Designing a minibinder against the archaeal UPF0147 protein DRN49_00640

Target sequence: MVEDLSPARGSSLEESSSQSWEEKRDKAVQILEAVANDVGTPRNIRRAAKAAADELFNEKYTPAVRAANAIEMIEEIINDPNMPVFTRTQLWMAISILETIRSMPT

Starting binder sequence: QEEEEEIEELKEILFEIIEILFDIIERIHEYLREEIGDPSEFNAEQLKEFLKKEVEENADNIEDIFEVAIVIIRLVRRILKFFIRKLRRRRQ

Predicted starting complex, target first:
Amino acid sequence: MVEDLSPARGSSLEESSSQSWEEKRDKAVQILEAVANDVGTPRNIRRAAKAAADELFNEKYTPAVRAANAIEMIEEIINDPNMPVFTRTQLWMAISILETIRSMPT
Amino acid sequence: QEEEEEIEELKEILFEIIEILFDIIERIHEYLREEIGDPSEFNAEQLKEFLKKEVEENADNIEDIFEVAIVIIRLVRRILKFFIRKLRRRRQ
């Protein structure tokens, strides 16, 4: 008689679901925060990377929408001529992860 | 089994696709450097290795491989749009 699925915190299911997209979220956040915390990176780029990382935790939206918003924030600054080559490479890597999140079923 | 062999074959094709797409990107980038002196670049070899690793990590079945292929194509499209924007600025 387990008709009441007020799950007891549903920890096992939530962890499974979390590992799917949240592992990718954490990977993208790790890259974006490395950019945001690099004092050698211009402030506008650091701020955009921080905002993109924060957007991935915006519970107002689904993961796919969060990823789309984060990509948009990155694309606003990705052609900045003052950006170091390795920073631009990191941002393209982050975008590839975010595109994967956008492609995941709900 | 047959599916595992098919998955491995599709992975090899996807690696070849990654190499081809990024060879094209590098050739376009070279034209941009010669035409407009644009120092804006990224490490294409590093990005290829990252993407091949993403293929390995996400390619557990045929559907996943097709989804990864779509992601790679979308990424390349974004990079090409980035280059197109630079060319349009040169003409202005």

All structures and binding effects described here are computed estimates that experiments would have to confirm.

1. The first trial changed binder Ile79 to Met in helix 3, where the isoleucine rested against target Trp92. The mutation was predicted to strongly disfavor binding, so the starting design remained the template, meaning the best design so far. Methionine still reached Trp92, but the binder shifted: its Phe42 left target Thr89 and Trp92, and its Gln46 and Leu47 met target Phe86. In this setting, the longer side chain may have seated the helix differently.

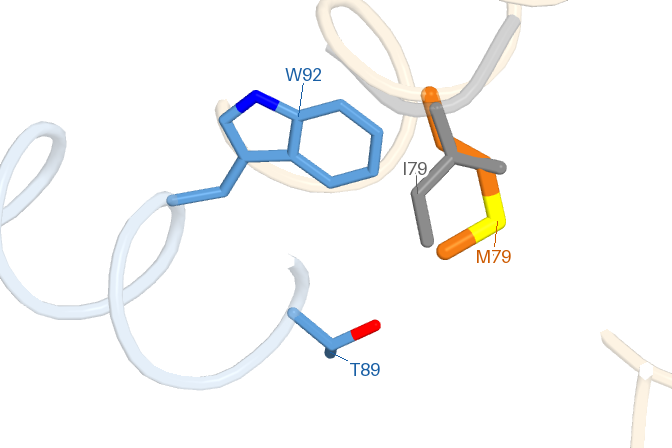
Ile79 to Met near target Thr89 and Trp92, with the old binder laid onto the new pose, the old side chain gray, the new one orange and target residues blue. Dashes in these pictures mark polar contacts in a single prediction; only those that persist from model to model count as bonds in the text.

2. Binder Arg78 to Gln replaced a helix 3 residue that lay against target Trp92 and formed salt bridges with Glu75 and Glu99. This was expected to weaken the complex greatly and was not kept. No reliable bound arrangement emerged. A shorter, neutral side chain presumably could not span the two acidic residues.

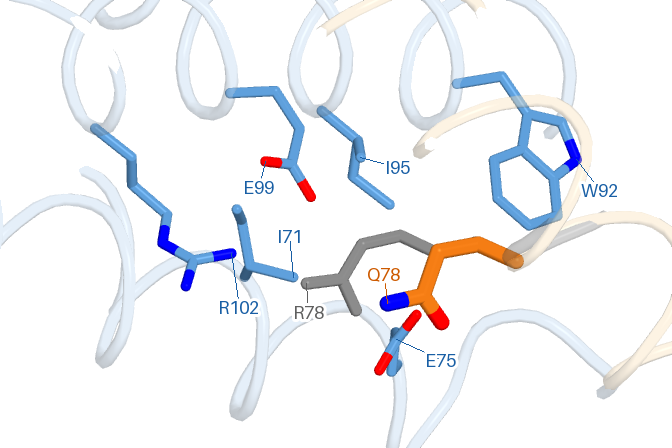
Arg78 to Gln, overlaid on the earlier pose, with target Glu75, Trp92 and Glu99.

3. Binder Phe42 to Ile was paired with Arg78 to Phe. Phe42, in a loop, touched target Thr89 and Trp92, while Arg78 bridged the two target glutamates. The variant fell far below the template in predicted binding and could not be placed with confidence. Phenylalanine cannot form salt bridges, a likely cost, although the two mutations were not separated.

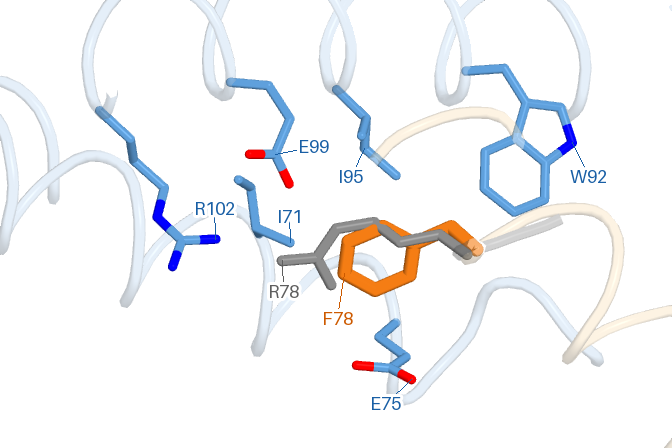
Arg78 to Phe with target Glu75, Trp92 and Glu99.

4. Binder Leu51 to Arg altered a helix 2 residue that only grazed target Ser96. Modelled binding was strongly disfavored, and leucine stayed. The binder's position became uncertain. So slight a contact does not explain this, though a long, charged side chain may have disturbed the binder's own packing.

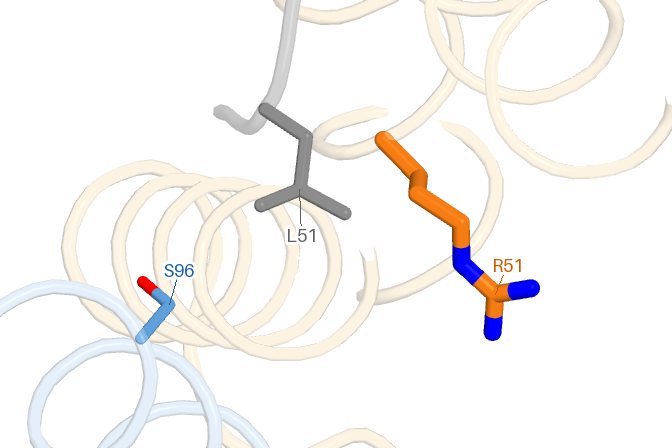
Leu51 to Arg, overlaid on the earlier pose, with target Ser96.

5. Binder Glu54 to Gln removed the charge from a helix 2 residue that formed a salt bridge with target Lys27. The complex was expected to be much weaker, and the mutation was dropped. No dependable pose was found. Because glutamine nearly matches glutamate in size, the charge was probably what mattered.

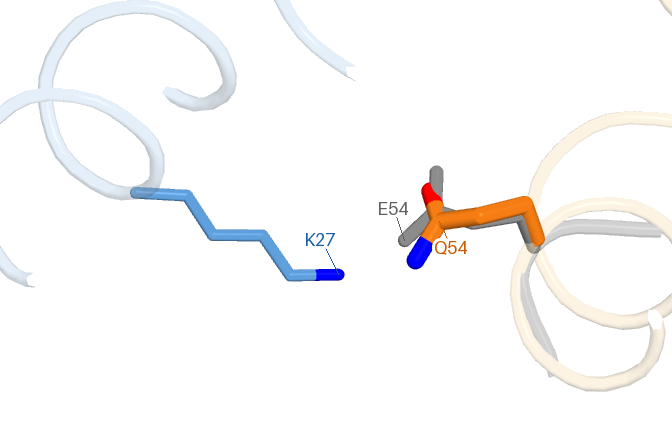
Glu54 to Gln, overlaid on the earlier pose, with target Lys27.

6. Binder Glu57 to Arg and Asn58 to Lys came together in helix 2. Glu57 formed another salt bridge with target Lys27, and Asn58 hydrogen-bonded to target Lys24. In the prediction, this binder underperformed the template by a wide margin. Arg57 hydrogen-bonded to target Gln19 but sat near the positive Lys27, while Lys58 only brushed the target. Adding positive charges opposite lysines probably caused repulsion, though each mutation's share was unknown.

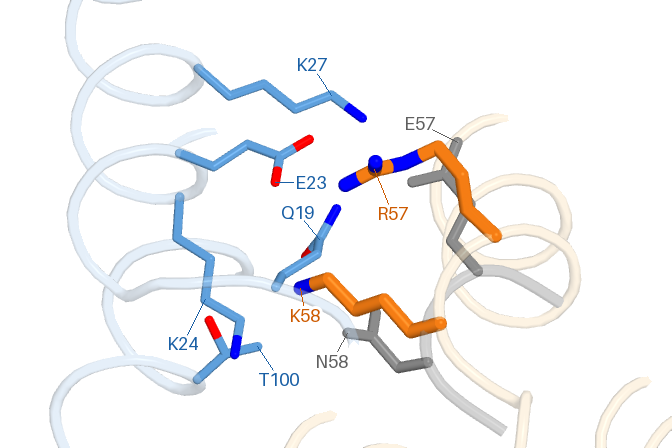
Glu57 to Arg and Asn58 to Lys with target Gln19, Lys24 and Lys27.

7. Binder Leu47 to Ile in helix 2 accompanied Arg74 to Gln in helix 3. Leu47 lay against target Trp92 and Met93, while Arg74 paired with target Glu99 and hydrogen-bonded to Ser103. Together they were predicted to disfavor binding heavily, and neither was kept. With the bound geometry unresolved, either branching closer to the backbone at 47 or the lost charge at 74 could have been responsible.

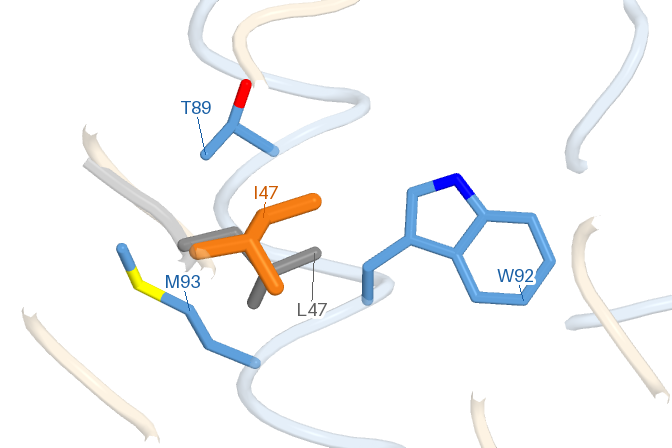
Leu47 to Ile, overlaid on the earlier pose, with target Thr89, Trp92 and Met93.

8. Binder Phe50 to Val changed a helix 2 residue that contacted target Lys27, Met93 and Ile97. This was expected to weaken the complex severely, so phenylalanine stayed. The variant had no convincing placement. Valine was probably too short to cover the largely nonpolar patch that the ring had reached.

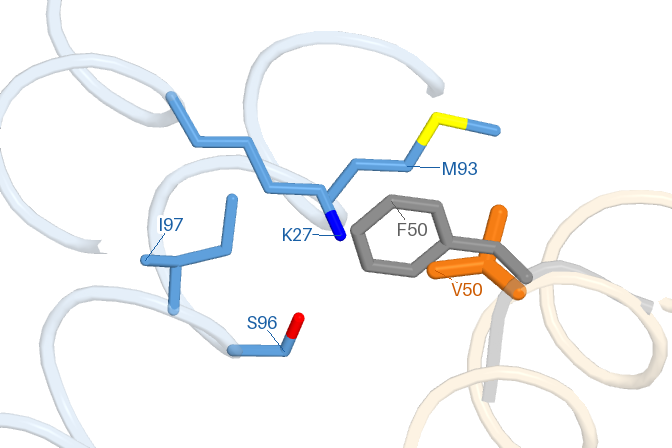
Phe50 to Val, overlaid on the earlier pose, with target Lys27, Met93 and Ile97.

9. Binder Phe42 to Gln put an amide in place of the loop's ring, which rested on target Thr89 and Trp92. Computed binding fell far short of the template's. No trustworthy pose remained, suggesting that a polar side chain was a poor substitute for nonpolar contact with the tryptophan.

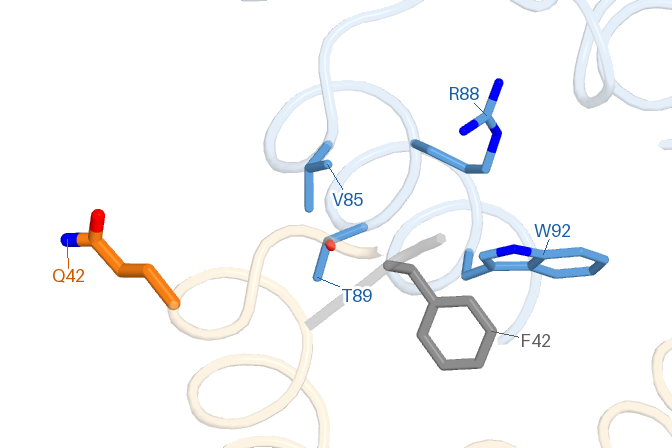
Phe42 to Gln, overlaid on the earlier pose, with target Thr89 and Trp92.

10. Binder Arg89 to Tyr changed a helix 3 residue with no consistent target contact. The mutation strongly disfavored predicted binding and was discarded. Tyrosine found no steady partner either, yet the binder loop lost its backbone hydrogen bonds to target Arg88 and Thr89, and binder Phe42 left Thr89. Local contacts do not explain this distant effect.

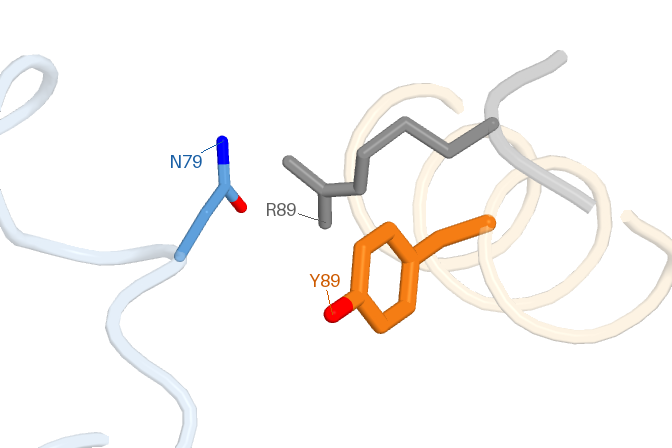
Arg89 to Tyr with target Asn79.

11. Binder Glu67 to Gln and Ile79 to Leu were combined in helix 3, where Glu67 skimmed target Ser103 and Ile79 touched target Trp92. A much weaker complex was expected, and the template stood. Gln67 lightly touched target Lys24, and Leu79 still met Trp92, but the binder shifted with the same gains and losses elsewhere as in trial 1. That resemblance hints at side-chain shape at 79 without isolating it.

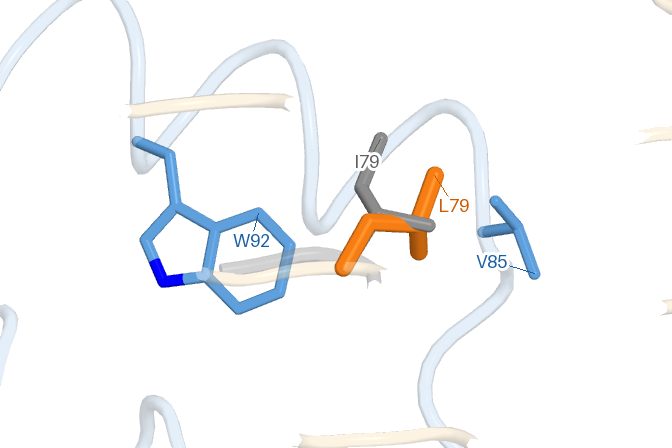
Ile79 to Leu with target Val85 and Trp92, the old binder laid onto the new pose.

12. Binder Arg74 to Ile replaced the partner of target Glu99 and Ser103, which also lay near the positive target Arg102. This binder was predicted to perform far worse than the template. Isoleucine still touched Glu99 but made no polar bonds. Binder Arg78 also lost contact with target Trp92, and binder Phe42 with target Thr89. Any relief from repulsion was apparently outweighed by these losses.

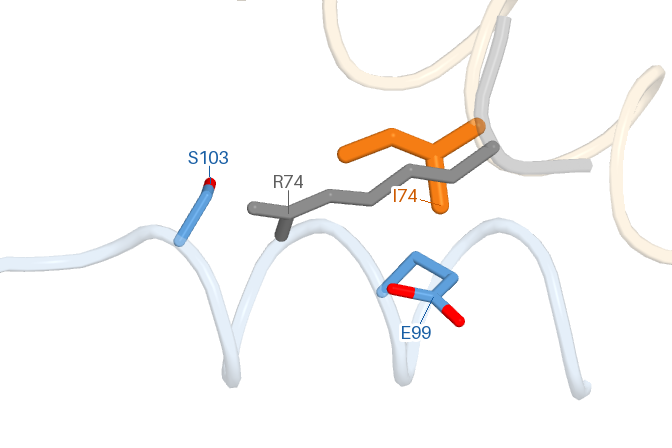
Arg74 to Ile with target Glu99 and Ser103.

13. Binder Glu67 to Asp shortened the residue skimming target Ser103, while Arg78 to Gln neutralized the partner of target Glu75 and Glu99. The pair was computed to disfavor binding sharply and was dropped. No reliable arrangement appeared. Gln78 alone had done the same in trial 2, so little could be learned about Asp67.

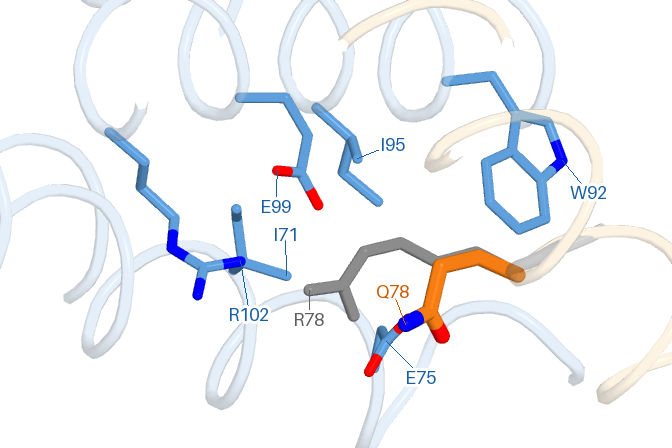
Arg78 to Gln, overlaid on the earlier pose, with target Glu75, Trp92 and Glu99.

14. Binder Phe50 to Val was combined with Val71 to Thr. Phe50 covered target Met93 and Ile97, and Val71, in helix 3, touched target Glu99 and Thr100. The mutations were expected to weaken the complex greatly, and neither was retained. Placement was again uncertain. Losing the ring had sufficed in trial 8, leaving the effect of threonine's hydroxyl unknown.

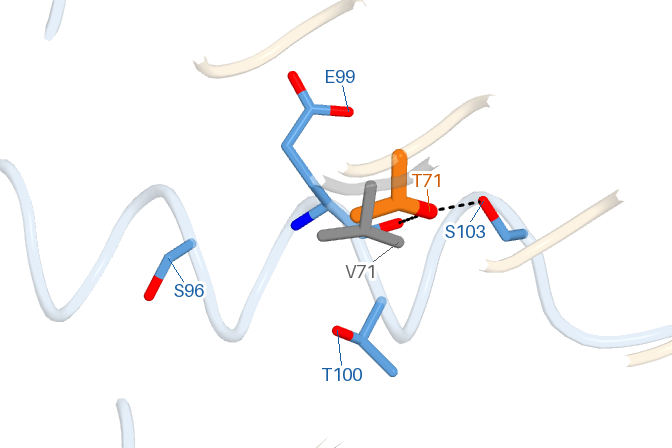
Val71 to Thr with target Glu99 and Thr100.

15. Binder Glu41 to Gly removed the side chain of a loop residue that touched target Val85 and made a backbone hydrogen bond to target Arg88. This binder outperformed the template in predicted binding and became the new template. Glycine kept the backbone bond and gave up Val85, while binder Arg74 lost its hydrogen bond to target Ser103. These contacts do not explain the gain, but glycine's backbone freedom may have let the loop settle more comfortably.

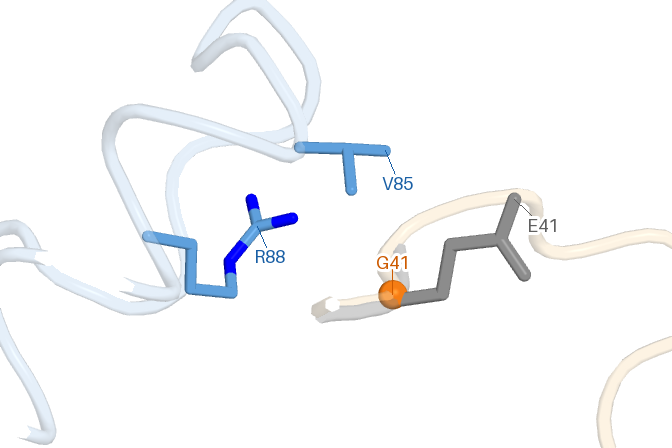
Glu41 to Gly with target Val85 and Arg88.

16. Binder Ile79 to Met and Phe82 to His were made in helix 3 of the Gly41 template. Both old residues touched target Trp92, and Phe82 also met target Ile78 and Asn79. The pair was predicted to favor binding, and both were carried forward. Met79 stayed on Trp92. His82 preserved the ring's contacts and added hydrogen bonds to target Glu75 and Asn79, while binder Lys86 reached Asn79. A polar ring plausibly suited this partly polar patch. Met79 alone had fared poorly in trial 1, but on a different template, so neither mutation can take sole credit.

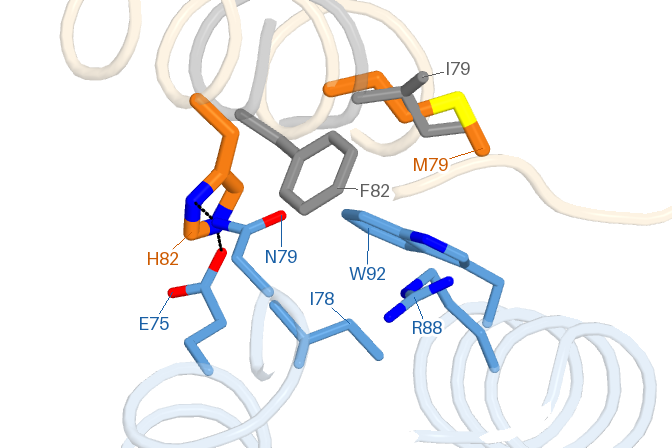
Phe82 to His and Ile79 to Met with target Glu75, Ile78, Asn79 and Trp92.

17. Binder Phe42 to Leu changed the loop residue that by now touched target Arg88, Thr89 and Trp92. It was expected to leave the strength of the complex about the same, and the template kept phenylalanine. Leucine held Thr89 and Trp92 but not Arg88. Set beside glutamine in trial 9, this suggested that nonpolar contact mattered more than aromaticity, although the templates differed. Isoleucine had been tried only alongside a mutation of binder Arg78.

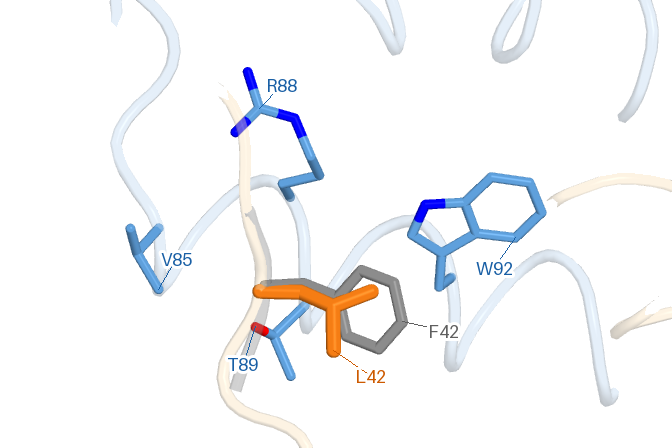
Phe42 to Leu with target Arg88, Thr89 and Trp92.

The best design overall came from trial 16 and carried Glu41 to Gly, Ile79 to Met and Phe82 to His. Its predicted binding was far better than the starting design's, and its interface was modelled with confidence.

Final binder sequence: QEEEEEIEELKEILFEIIEILFDIIERIHEYLREEIGDPSGFNAEQLKEFLKKEVEENADNIEDIFEVAIVIIRLVRRMLKHFIRKLRRRRQ

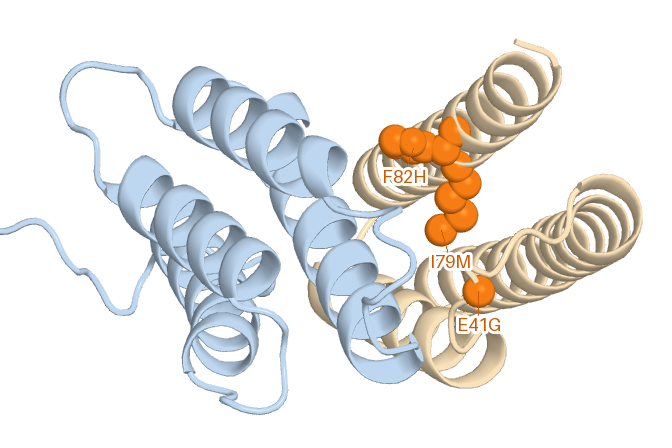
The whole final complex, with the target pale blue, the binder pale orange and side chains that differ from the start as orange spheres.

The predictions favor a binder that surrounds target Trp92, Met93 and Ile97 with sizeable nonpolar side chains, supplied here by Phe42, Leu47, Phe50, Leu75 and Met79. Binder position 42 accepts phenylalanine or leucine, whereas 50 appears to need more bulk than valine. Position 79 depends on context, since methionine was favored only alongside Gly41 and His82.

Around this center, the predictions favor complementary polar groups. Binder Arg78 spans target Glu75 and Glu99, with binder Arg74 also beside Glu99. Binder Glu54 and Glu57 face target Lys27, and binder Asn58 bonds to target Lys24. The favored design also has a hydrogen-bonding ring at 82 and glycine at 41, in a loop whose backbone bonds to target Arg88 and Thr89.

The predictions argue against neutralizing binder Glu54, Arg74 or Arg78, placing positive charges opposite the target's lysines, or putting glutamine at 42. They also favor keeping binder Leu51 and Arg89, which were sensitive to mutation despite having little or no contact with the target.